The target is a thioredoxin-like protein from Flavobacterium, possibly a single domain of it. The site combines a helical stretch, offering both hydrophobic and acidic side chains, with the loops on either side. Everything said here about structures and binding comes from computation, with nothing measured.

Target sequence: MKNMTLVLLFVATMPGYSQTWKTNLKDAFKEASVSGKEVLLFFSVSETCETCDQLEEKVFKSPAFRDFASENYILVKQDFNSGKSDNMEENLLIVEKYNKDGFFPLVVVINKNTKVLGQIGVYKNESPSEYVAKLQSFSKT

Starting binder: QDAVERIRALLYRFLKSDDEDLDKVAEELEGISKEFKDITDTRDRESFRFYLETAITLLERKRRRQ

This is the structural model for those sequences.
């Protein structure tokens, strides 16, 4: 008795990589304080900023990034599409502090003590592993 | 000094103030908006557009609260 359908379903249903992007930076720092992880803060304007959308699609959805991020980061996305967020005023204060030039995309790595460890601006179509290597460099000294 | 710095400064002054004259802010935004045509750098144009559109949205939201 052969269940070849079960074998195909197992292969087609690879364990899903789940990652959660918060929208509240204050909550992210609370979790970072408990877990010892750093905060990755991603500034985006979805649907308007093509390179923001490419960064998400090519890097942030990749297995290499998801595996690395799950062990190292509390992920926060500040997305300014449409401008209809109820948190607009609070989010603009976050821009003033961490994205002083108002550029998108911007990725900022912040430790649990709110110190900026590094940032990556322009997305230059780095591979997932190249991008992760840049992120790793911020924590090495 | 440049137009991006002026619109950013206006936005954050406006954000942090609860009692600005909204018609005066609208006039300032209209005046600054005319500087967009003189900005040639692509990144400066993107930053200017972000700050200007955001300031206009904030103005609309503050008017609805009155």
């Amino acid at each position: 008795m052969k269940n070849m359908t079960l074998v195909l379903l197992f292969v087609a249903t690879m364990p899903g990589y789940s990652q959660t992007w918060k929208t509240n930076l204050k909550d992210a720092f609370k979790e970072a304080s408990v877990s010892g992880k750093e905060v990755l803060l991603f500034f985006s304007v979805s649907e308007t900023c093509e390179t923001c959308d490419q960064l998400e699609e090519k890097v942030f959805k990749s297995p290499a990034f998801r595996d690395f991020a799950s062990e190292n980061y509390i992920l926060v996305k500040q997305d300014f599409n449409s401008g209809k967020s109820d948190n607009m005023e609070e989010n603009l204060l976050i821009v003033e502090k961490y994205n002083k030039d108002g550029f998108f995309p911007l990725v900022v790595v912040i430790n649990k003590n709110t110190k900026v460890l590094g940032q990556i601006g322009v997305y230059k179509n780095e591979s997932p592993s190249e991008y992760v290597a840049k992120l790793q460099s911020f924590s090495k000294t | 000094q440049d137009a991006v710095e002026r619109i950013r400064a206006l936005l954050y002054r406006f954000l942090k103030s609860d009692d600005e004259d909204l018609d005066k802010v609208a006039e300032e935004l209209e005046g600054i908006s005319k500087e967009f045509k003189d900005i040639t750098d692509t990144r400066d144009r993107e930053s200017f557009r972000f700050y200007l559109e955001t300031a206009i949205t904030l103005l609309e939201r503050k008017r609805r609260r009155q």

The target's helical stretch presents M88, E89, L92, L93, V95 and E96. The preceding loop contributes F80 and G83 through D86, and the following loop K100 through F104. The binder, a 66-residue miniprotein, meets this surface with its helices 1 and 3. Each candidate mutates the best design so far, initially the starting binder.

## Candidate 1

In L11->K/L58->M, the first leucine, on helix 1, only grazes target L92, while the second, on helix 3, rests against target E89. The pair leaves the binder's predicted hold much looser, and no reliable pose emerges. A charge beside a hydrophobic target residue could be costly, but the methionine may share the blame.

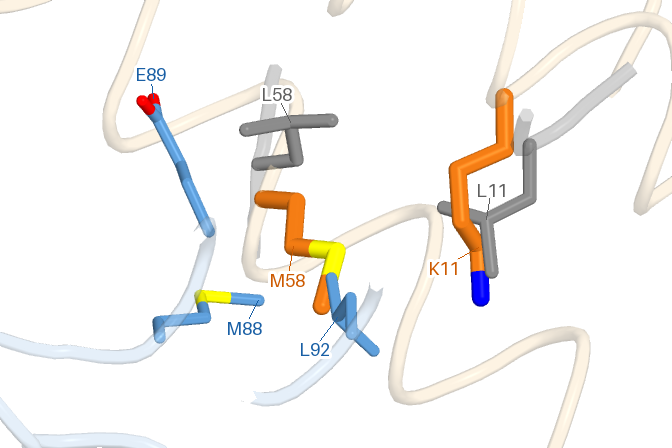
L11->K/L58->M, laid onto the earlier pose near target M88, E89 and L92, with old side chains gray, new ones orange and target residues blue. Dashes in these pictures mark polar contacts in a single prediction; only those that persist from model to model count as bonds in the text.

## Candidate 2

Y12->M replaces a helix 1 tyrosine that lies against target L92 and E96 and hydrogen-bonds to their backbone. The modelled complex seems far more loosely bound. Methionine keeps only the contact with E96. Having neither ring nor hydroxyl, it probably removes an anchor that this version of the binder relies on.

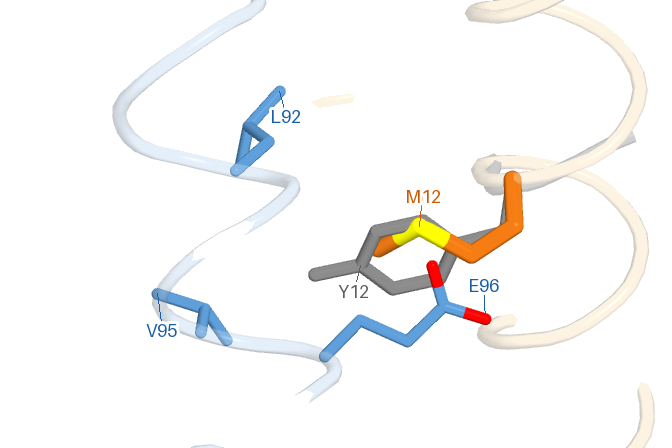
Y12->M beside target L92, V95 and E96.

## Candidate 3

K16->E/R65->Y changes both salt-bridging residues: K16 on helix 1 pairs with target E96, and R65 on helix 3 with target E89. This seems to hurt predicted binding badly, and the binder cannot be placed with confidence. Neither replacement can form those bridges, and the new glutamate would likely repel E96.

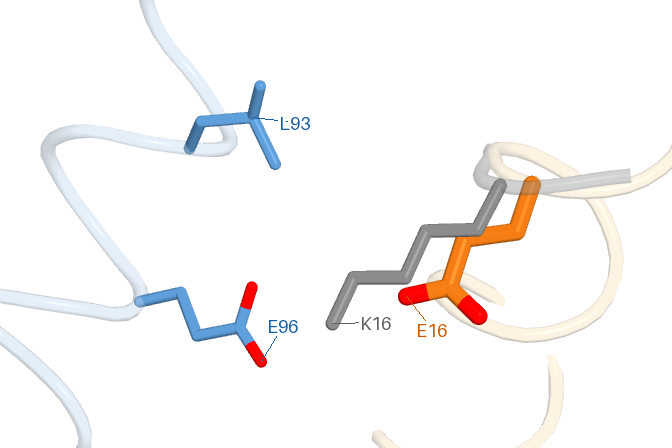
K16->E with target L93 and E96.

## Candidate 4

L58->Q puts an amide in place of the leucine against target E89. Predicted binding moves sharply downward. The glutamine touches target L92 instead, while binder L15 loses target L93, and binder T57 and R61 lose target M88. Such scattered losses suggest that the leucine helps seat both helices.

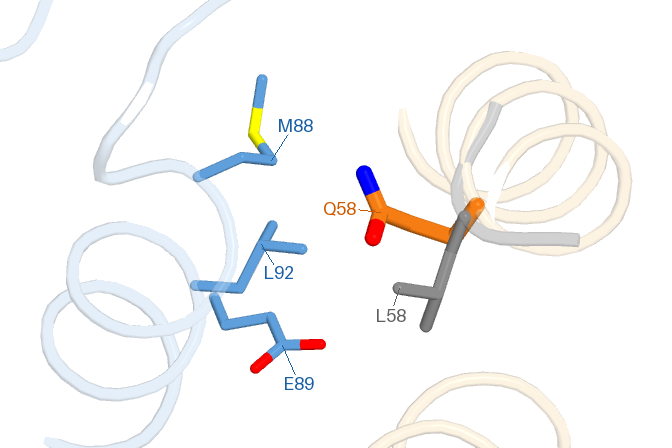
L58->Q among target M88, E89 and L92.

## Candidate 5

L11->V/K16->I alters the leucine that brushes target L92 and the lysine paired with target E96. Modelled in complex, this variant is seemingly a weaker binder. Valine still just reaches L92, but isoleucine finds no steady partner, and binder Y51 loses its hydrogen bond and packing with target G102. The missing salt bridge is the likelier cause, though it is not isolated.

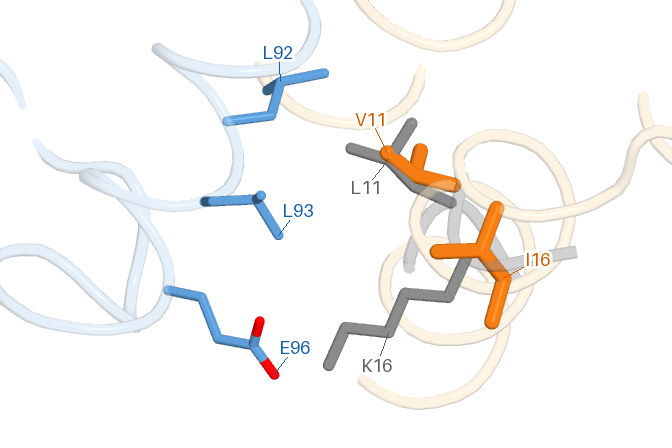
L11->V/K16->I facing target L92, L93 and E96.

## Candidate 6

F50->L/R61->K falls on helix 3. F50 sits against target F80 and F104, while R61 hydrogen-bonds to the backbone of target S85 and leans on M88. The predicted grip becomes much looser, with no dependable pose. Both substitutions look conservative, yet leucine gives up the aromatic face and lysine the broad guanidinium group, and either could matter.

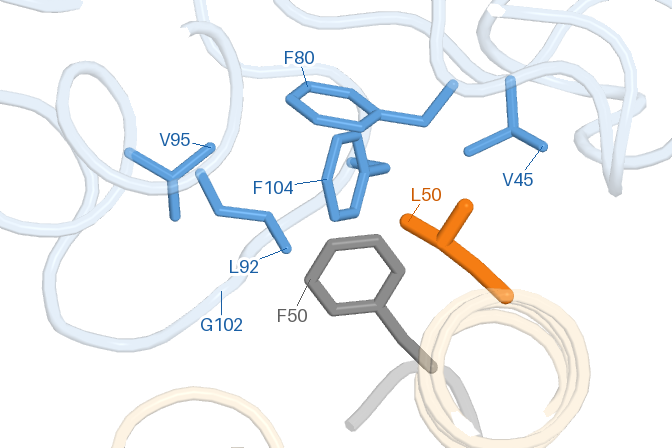
F50->L amid target V45, F80, L92, V95, G102 and F104.

## Candidate 7

S47->D/L58->N replaces a helix 3 serine bonded to the backbone of target D101, along with the leucine at target E89. The complex is predicted to be far more loosely bound, and its geometry is uncertain. Aspartate would bring like charges together at D101, and asparagine repeats the polar substitution that fared poorly at position 58.

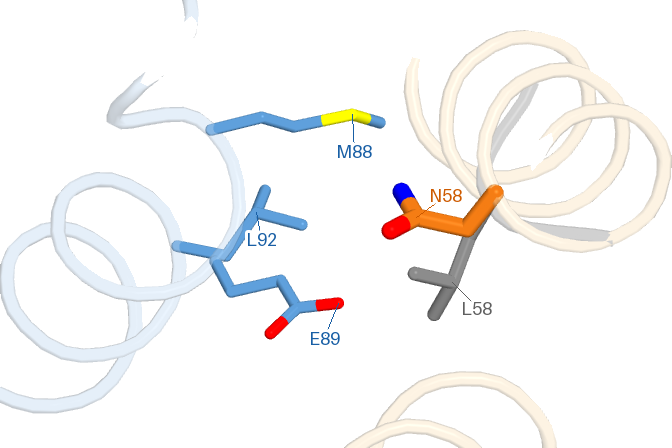
L58->N, laid onto the earlier pose by target M88, E89 and L92.

## Candidate 8

R43->E/R65->Y removes two helix 3 arginines, one lying against target F103 and the other paired with target E89. Computed binding suffers heavily, and no convincing arrangement appears. Arginine suits both an aromatic ring and a carboxylate, so each loss is a plausible cause.

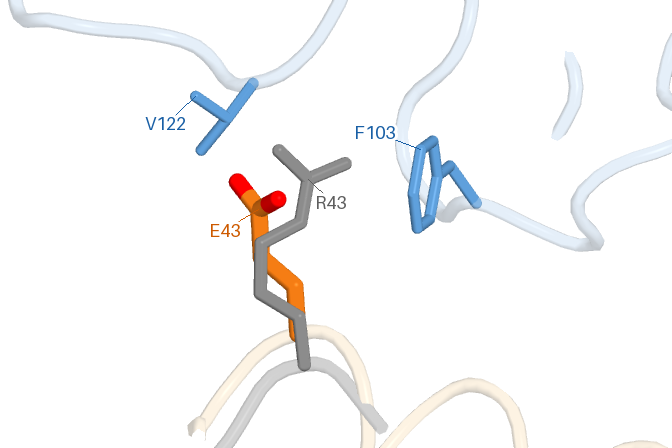
R43->E near target F103 and V122.

## Candidate 9

Y12->M/S47->A takes away the hydroxyls of residues bonded to the target backbone, Y12 at L92 and E96, and S47 at D101. The predicted direction for binding is steeply downward, and the pose is unresolved. Since Y12->M alone was already very costly, this says little about the alanine.

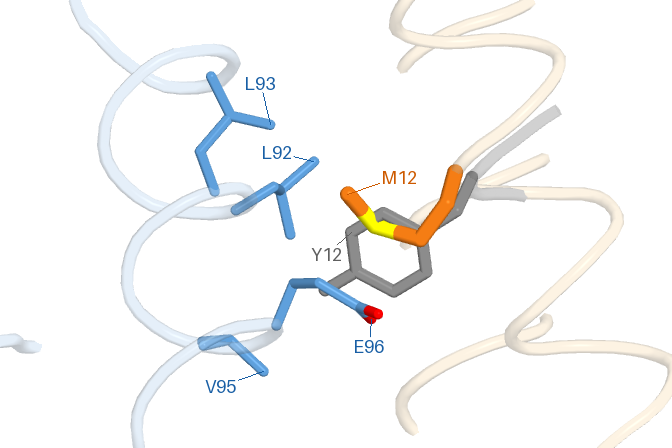
Y12->M alongside target L92, L93, V95 and E96.

## Candidate 10

Y12->I/R65->V places β-branched residues where tyrosine meets target L92 and E96 and arginine meets target E89. The variant models as a much weaker binder, without a trustworthy pose. Neither new side chain can supply the earlier polar interactions, and both are less comfortable in a helix than arginine is.

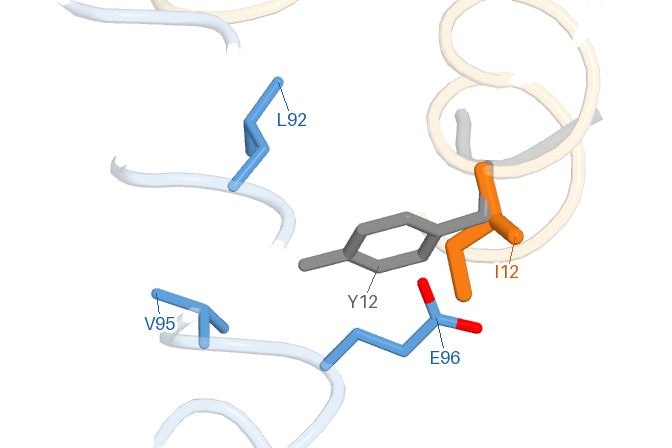
Y12->I next to target L92, V95 and E96.

## Candidate 11

R8->N/R61->Y changes arginines that hydrogen-bond to the backbone of opposite target loops, R8 from helix 1 at K100, and R61 at S85 beside its contact with M88. The computed hold is far looser, and the binder's position is undefined. Asparagine may be too short to reach, and tyrosine is a poor mimic of arginine.

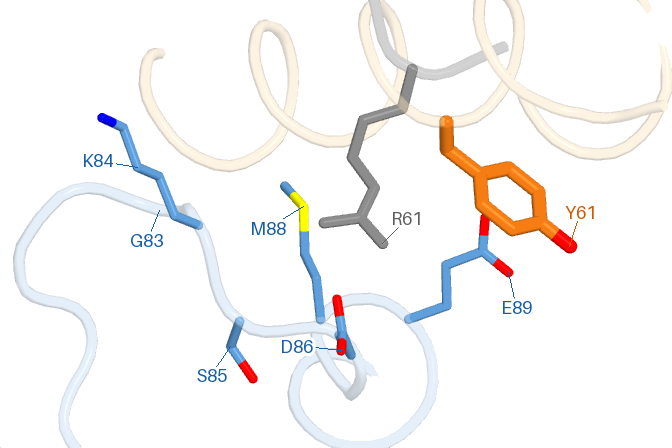
R61->Y, laid onto the earlier pose near target G83 through D86, M88 and E89.

## Candidate 12

L15->M/R61->Y swaps the helix 1 leucine nestled among target E89, L92 and L93, and again the arginine at target S85 and M88. The modelled complex seems more loosely bound. Methionine keeps the leucine's partners, and binder L58 gains M88. Tyrosine touches S85 but loses the hydrogen bond and M88, making it the more likely culprit.

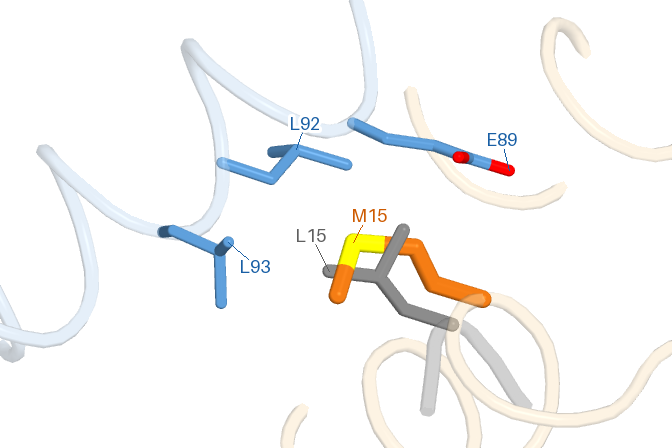
L15->M against target E89, L92 and L93.

## Candidate 13

L15->V/Y51->F shortens the leucine at target E89, L92 and L93 and trims a helix 3 tyrosine that touches target G102 and bonds to the backbone of K100 and G102. This seems to help predicted binding, and the candidate becomes the best design so far.

Valine keeps the same partners, phenylalanine lies against target D101, and binder L58 picks up target M88. The tyrosine's hydrogen bonds are evidently dispensable here. Smaller side chains may let the helices settle better, but neither mutation can be credited separately.

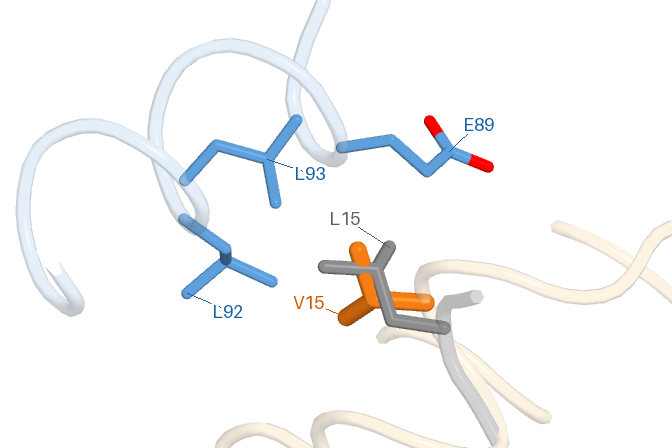
L15->V facing target E89, L92 and L93.

## Candidate 14

K16->M, made with V15 and F51 in place, replaces a lysine that now touches target L93 as well as pairing with E96. Predicted binding heads sharply downward. Methionine scarcely reaches L93 and cannot form the salt bridge, and a contact gained between binder T54 and target M88 does not compensate. This single mutation suggests that the charge itself matters.

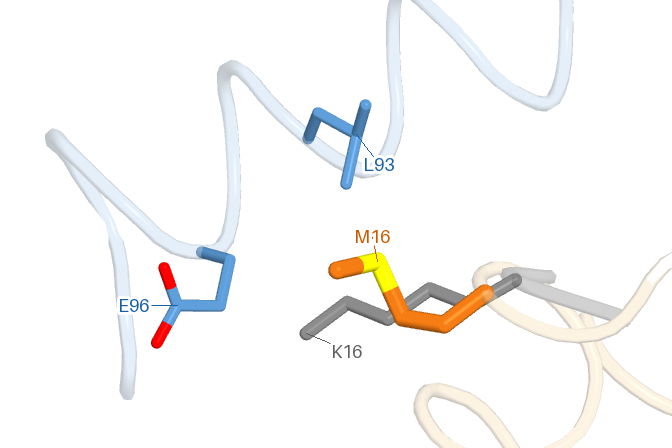
K16->M beside target L93 and E96.

## Candidate 15

R43->K/F51->L changes the arginine on target F103 and the new phenylalanine at target D101. In the model this is a far weaker binder, with no credible placement. Charge and hydrophobicity are preserved, so flat groups may be what this loop prefers, at one position or both.

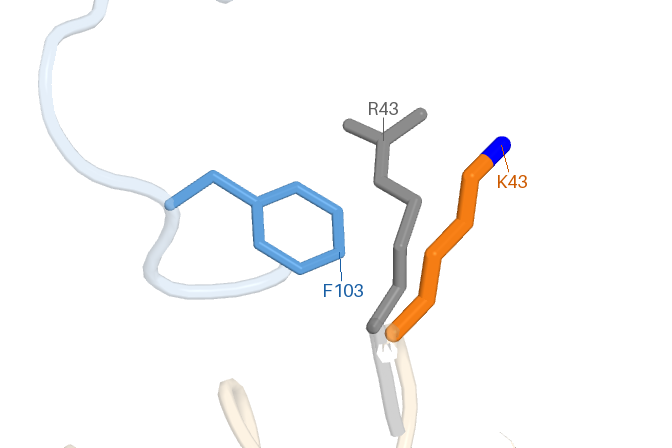
R43->K, laid onto the earlier pose next to target F103.

## Candidate 16

F50->Y adds a hydroxyl to a ring now surrounded by target F80, V95, G102 and F104. It leaves the predicted hold much looser, and the pose cannot be trusted. This largely nonpolar pocket probably has little room for a hydroxyl, or no partner to offer it.

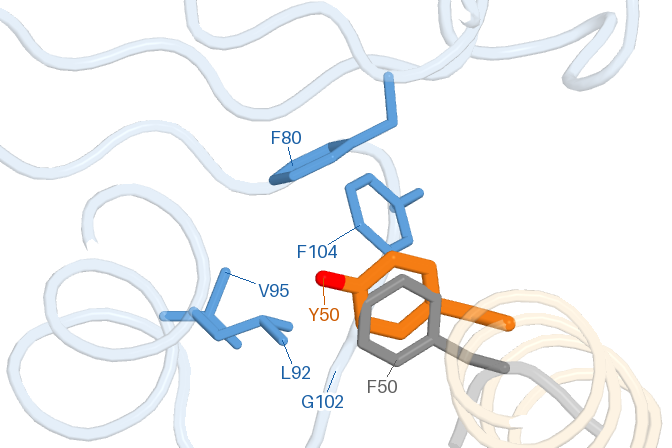
F50->Y among target F80, L92, V95, G102 and F104.

## Candidate 17

T54->Q lengthens a helix 3 residue that, in the best design so far, touches only target L92. The modelled complex seems more tightly bound, and the mutation is carried forward with V15 and F51.

Glutamine spans target M88 and L92, and binder F51 gains target G102. No new hydrogen bond to the target appears, so the benefit probably comes from the longer side chain's packing, perhaps helped by glutamine's greater liking for helices.

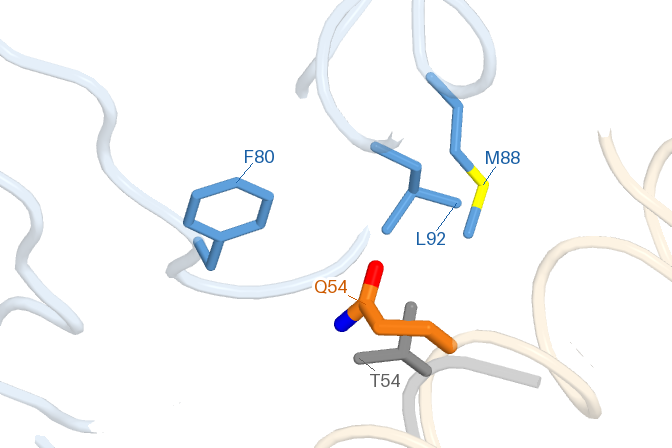
T54->Q with target F80, M88 and L92.

## Candidate 18

Y12->M/S47->A returns on the updated binder, where Y12 still packs and bonds at target L92 and E96, and S47 bonds to the backbone of target D101. This time the pair seems to make little difference to predicted binding, and it is not kept.

Methionine touches both L92 and E96, and alanine meets target F103. The hydrogen bonds disappear, as do binder R8's salt bridge with D101 and binder F50's contact with target G102. The contacts do not readily explain this tolerance; perhaps the interface with V15, F51 and Q54 depends less on any one anchor.

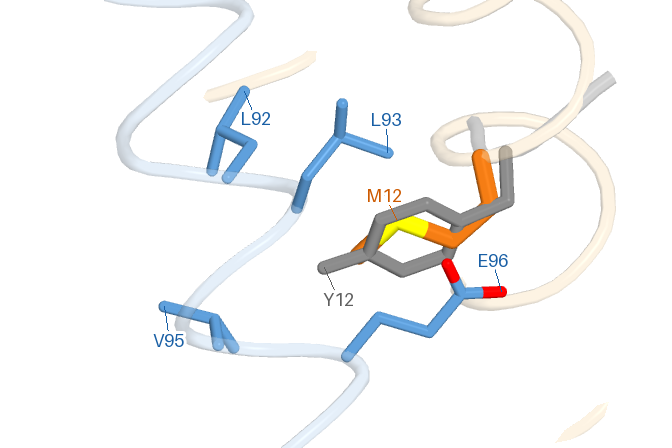
Y12->M near target L92, L93, V95 and E96.

## Candidate 19

F50->Y is now made alongside Q54, again changing the ring enclosed by target F80, V95, G102 and F104. The predicted direction is downward, though less steeply than before. Tyrosine retains G102 and F104 but loses F80 and V95, and binder F51 loses G102. The hydroxyl appears to displace the ring from the pocket's hydrophobic side.

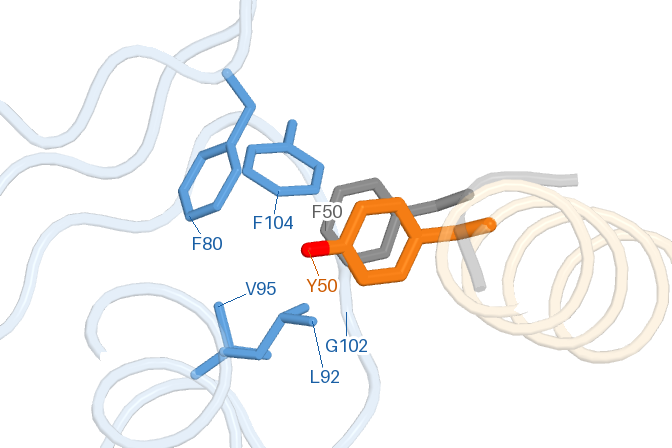
F50->Y in the pocket of target F80, L92, V95, G102 and F104.

## What the predictions favor

The best design overall is candidate 17, carrying L15->V/Y51->F/T54->Q. It is predicted to bind far better than the starting binder, with a confidently modelled interface.

Final binder: QDAVERIRALLYRFVKSDDEDLDKVAEELEGISKEFKDITDTRDRESFRFFLEQAITLLERKRRRQ

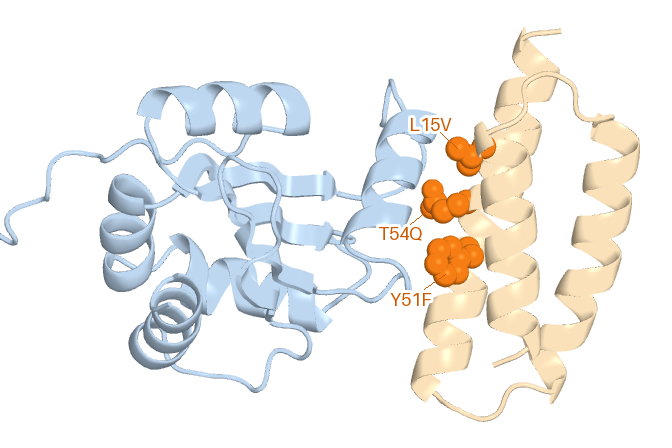
The final complex, with the target pale blue, the binder pale orange and side chains differing from the start as orange spheres.

The predictions favor a well-fitted, mostly nonpolar center. Binder position 50 wants phenylalanine in the pocket of target F80, V95, G102 and F104, with a second phenylalanine at 51 against D101 and G102. The target's helical stretch is covered by binder L11, a compact hydrophobic residue such as valine at 15, glutamine at 54 reaching across M88 and L92, and leucine at 58 supported by T57. Valine at 15 and phenylalanine at 51 are favored only as a pair.

Around this center, the models favor long, positively charged side chains. The evidence is clearest for binder K16, paired with target E96. Binder R8 at target K100 and D101, R43 at F103, R61 at S85 and M88, and R65 at E89 also look worth keeping, although each was changed only in combination. Binder Y12 and S47 supply hydrogen bonds to the target backbone, but can be exchanged together for methionine and alanine once the rest fits well.

The changes to avoid are a hydroxyl on the ring at 50, a polar amide at 58, loss of the positive charge at 16 and, more tentatively, acidic side chains facing this already acidic site.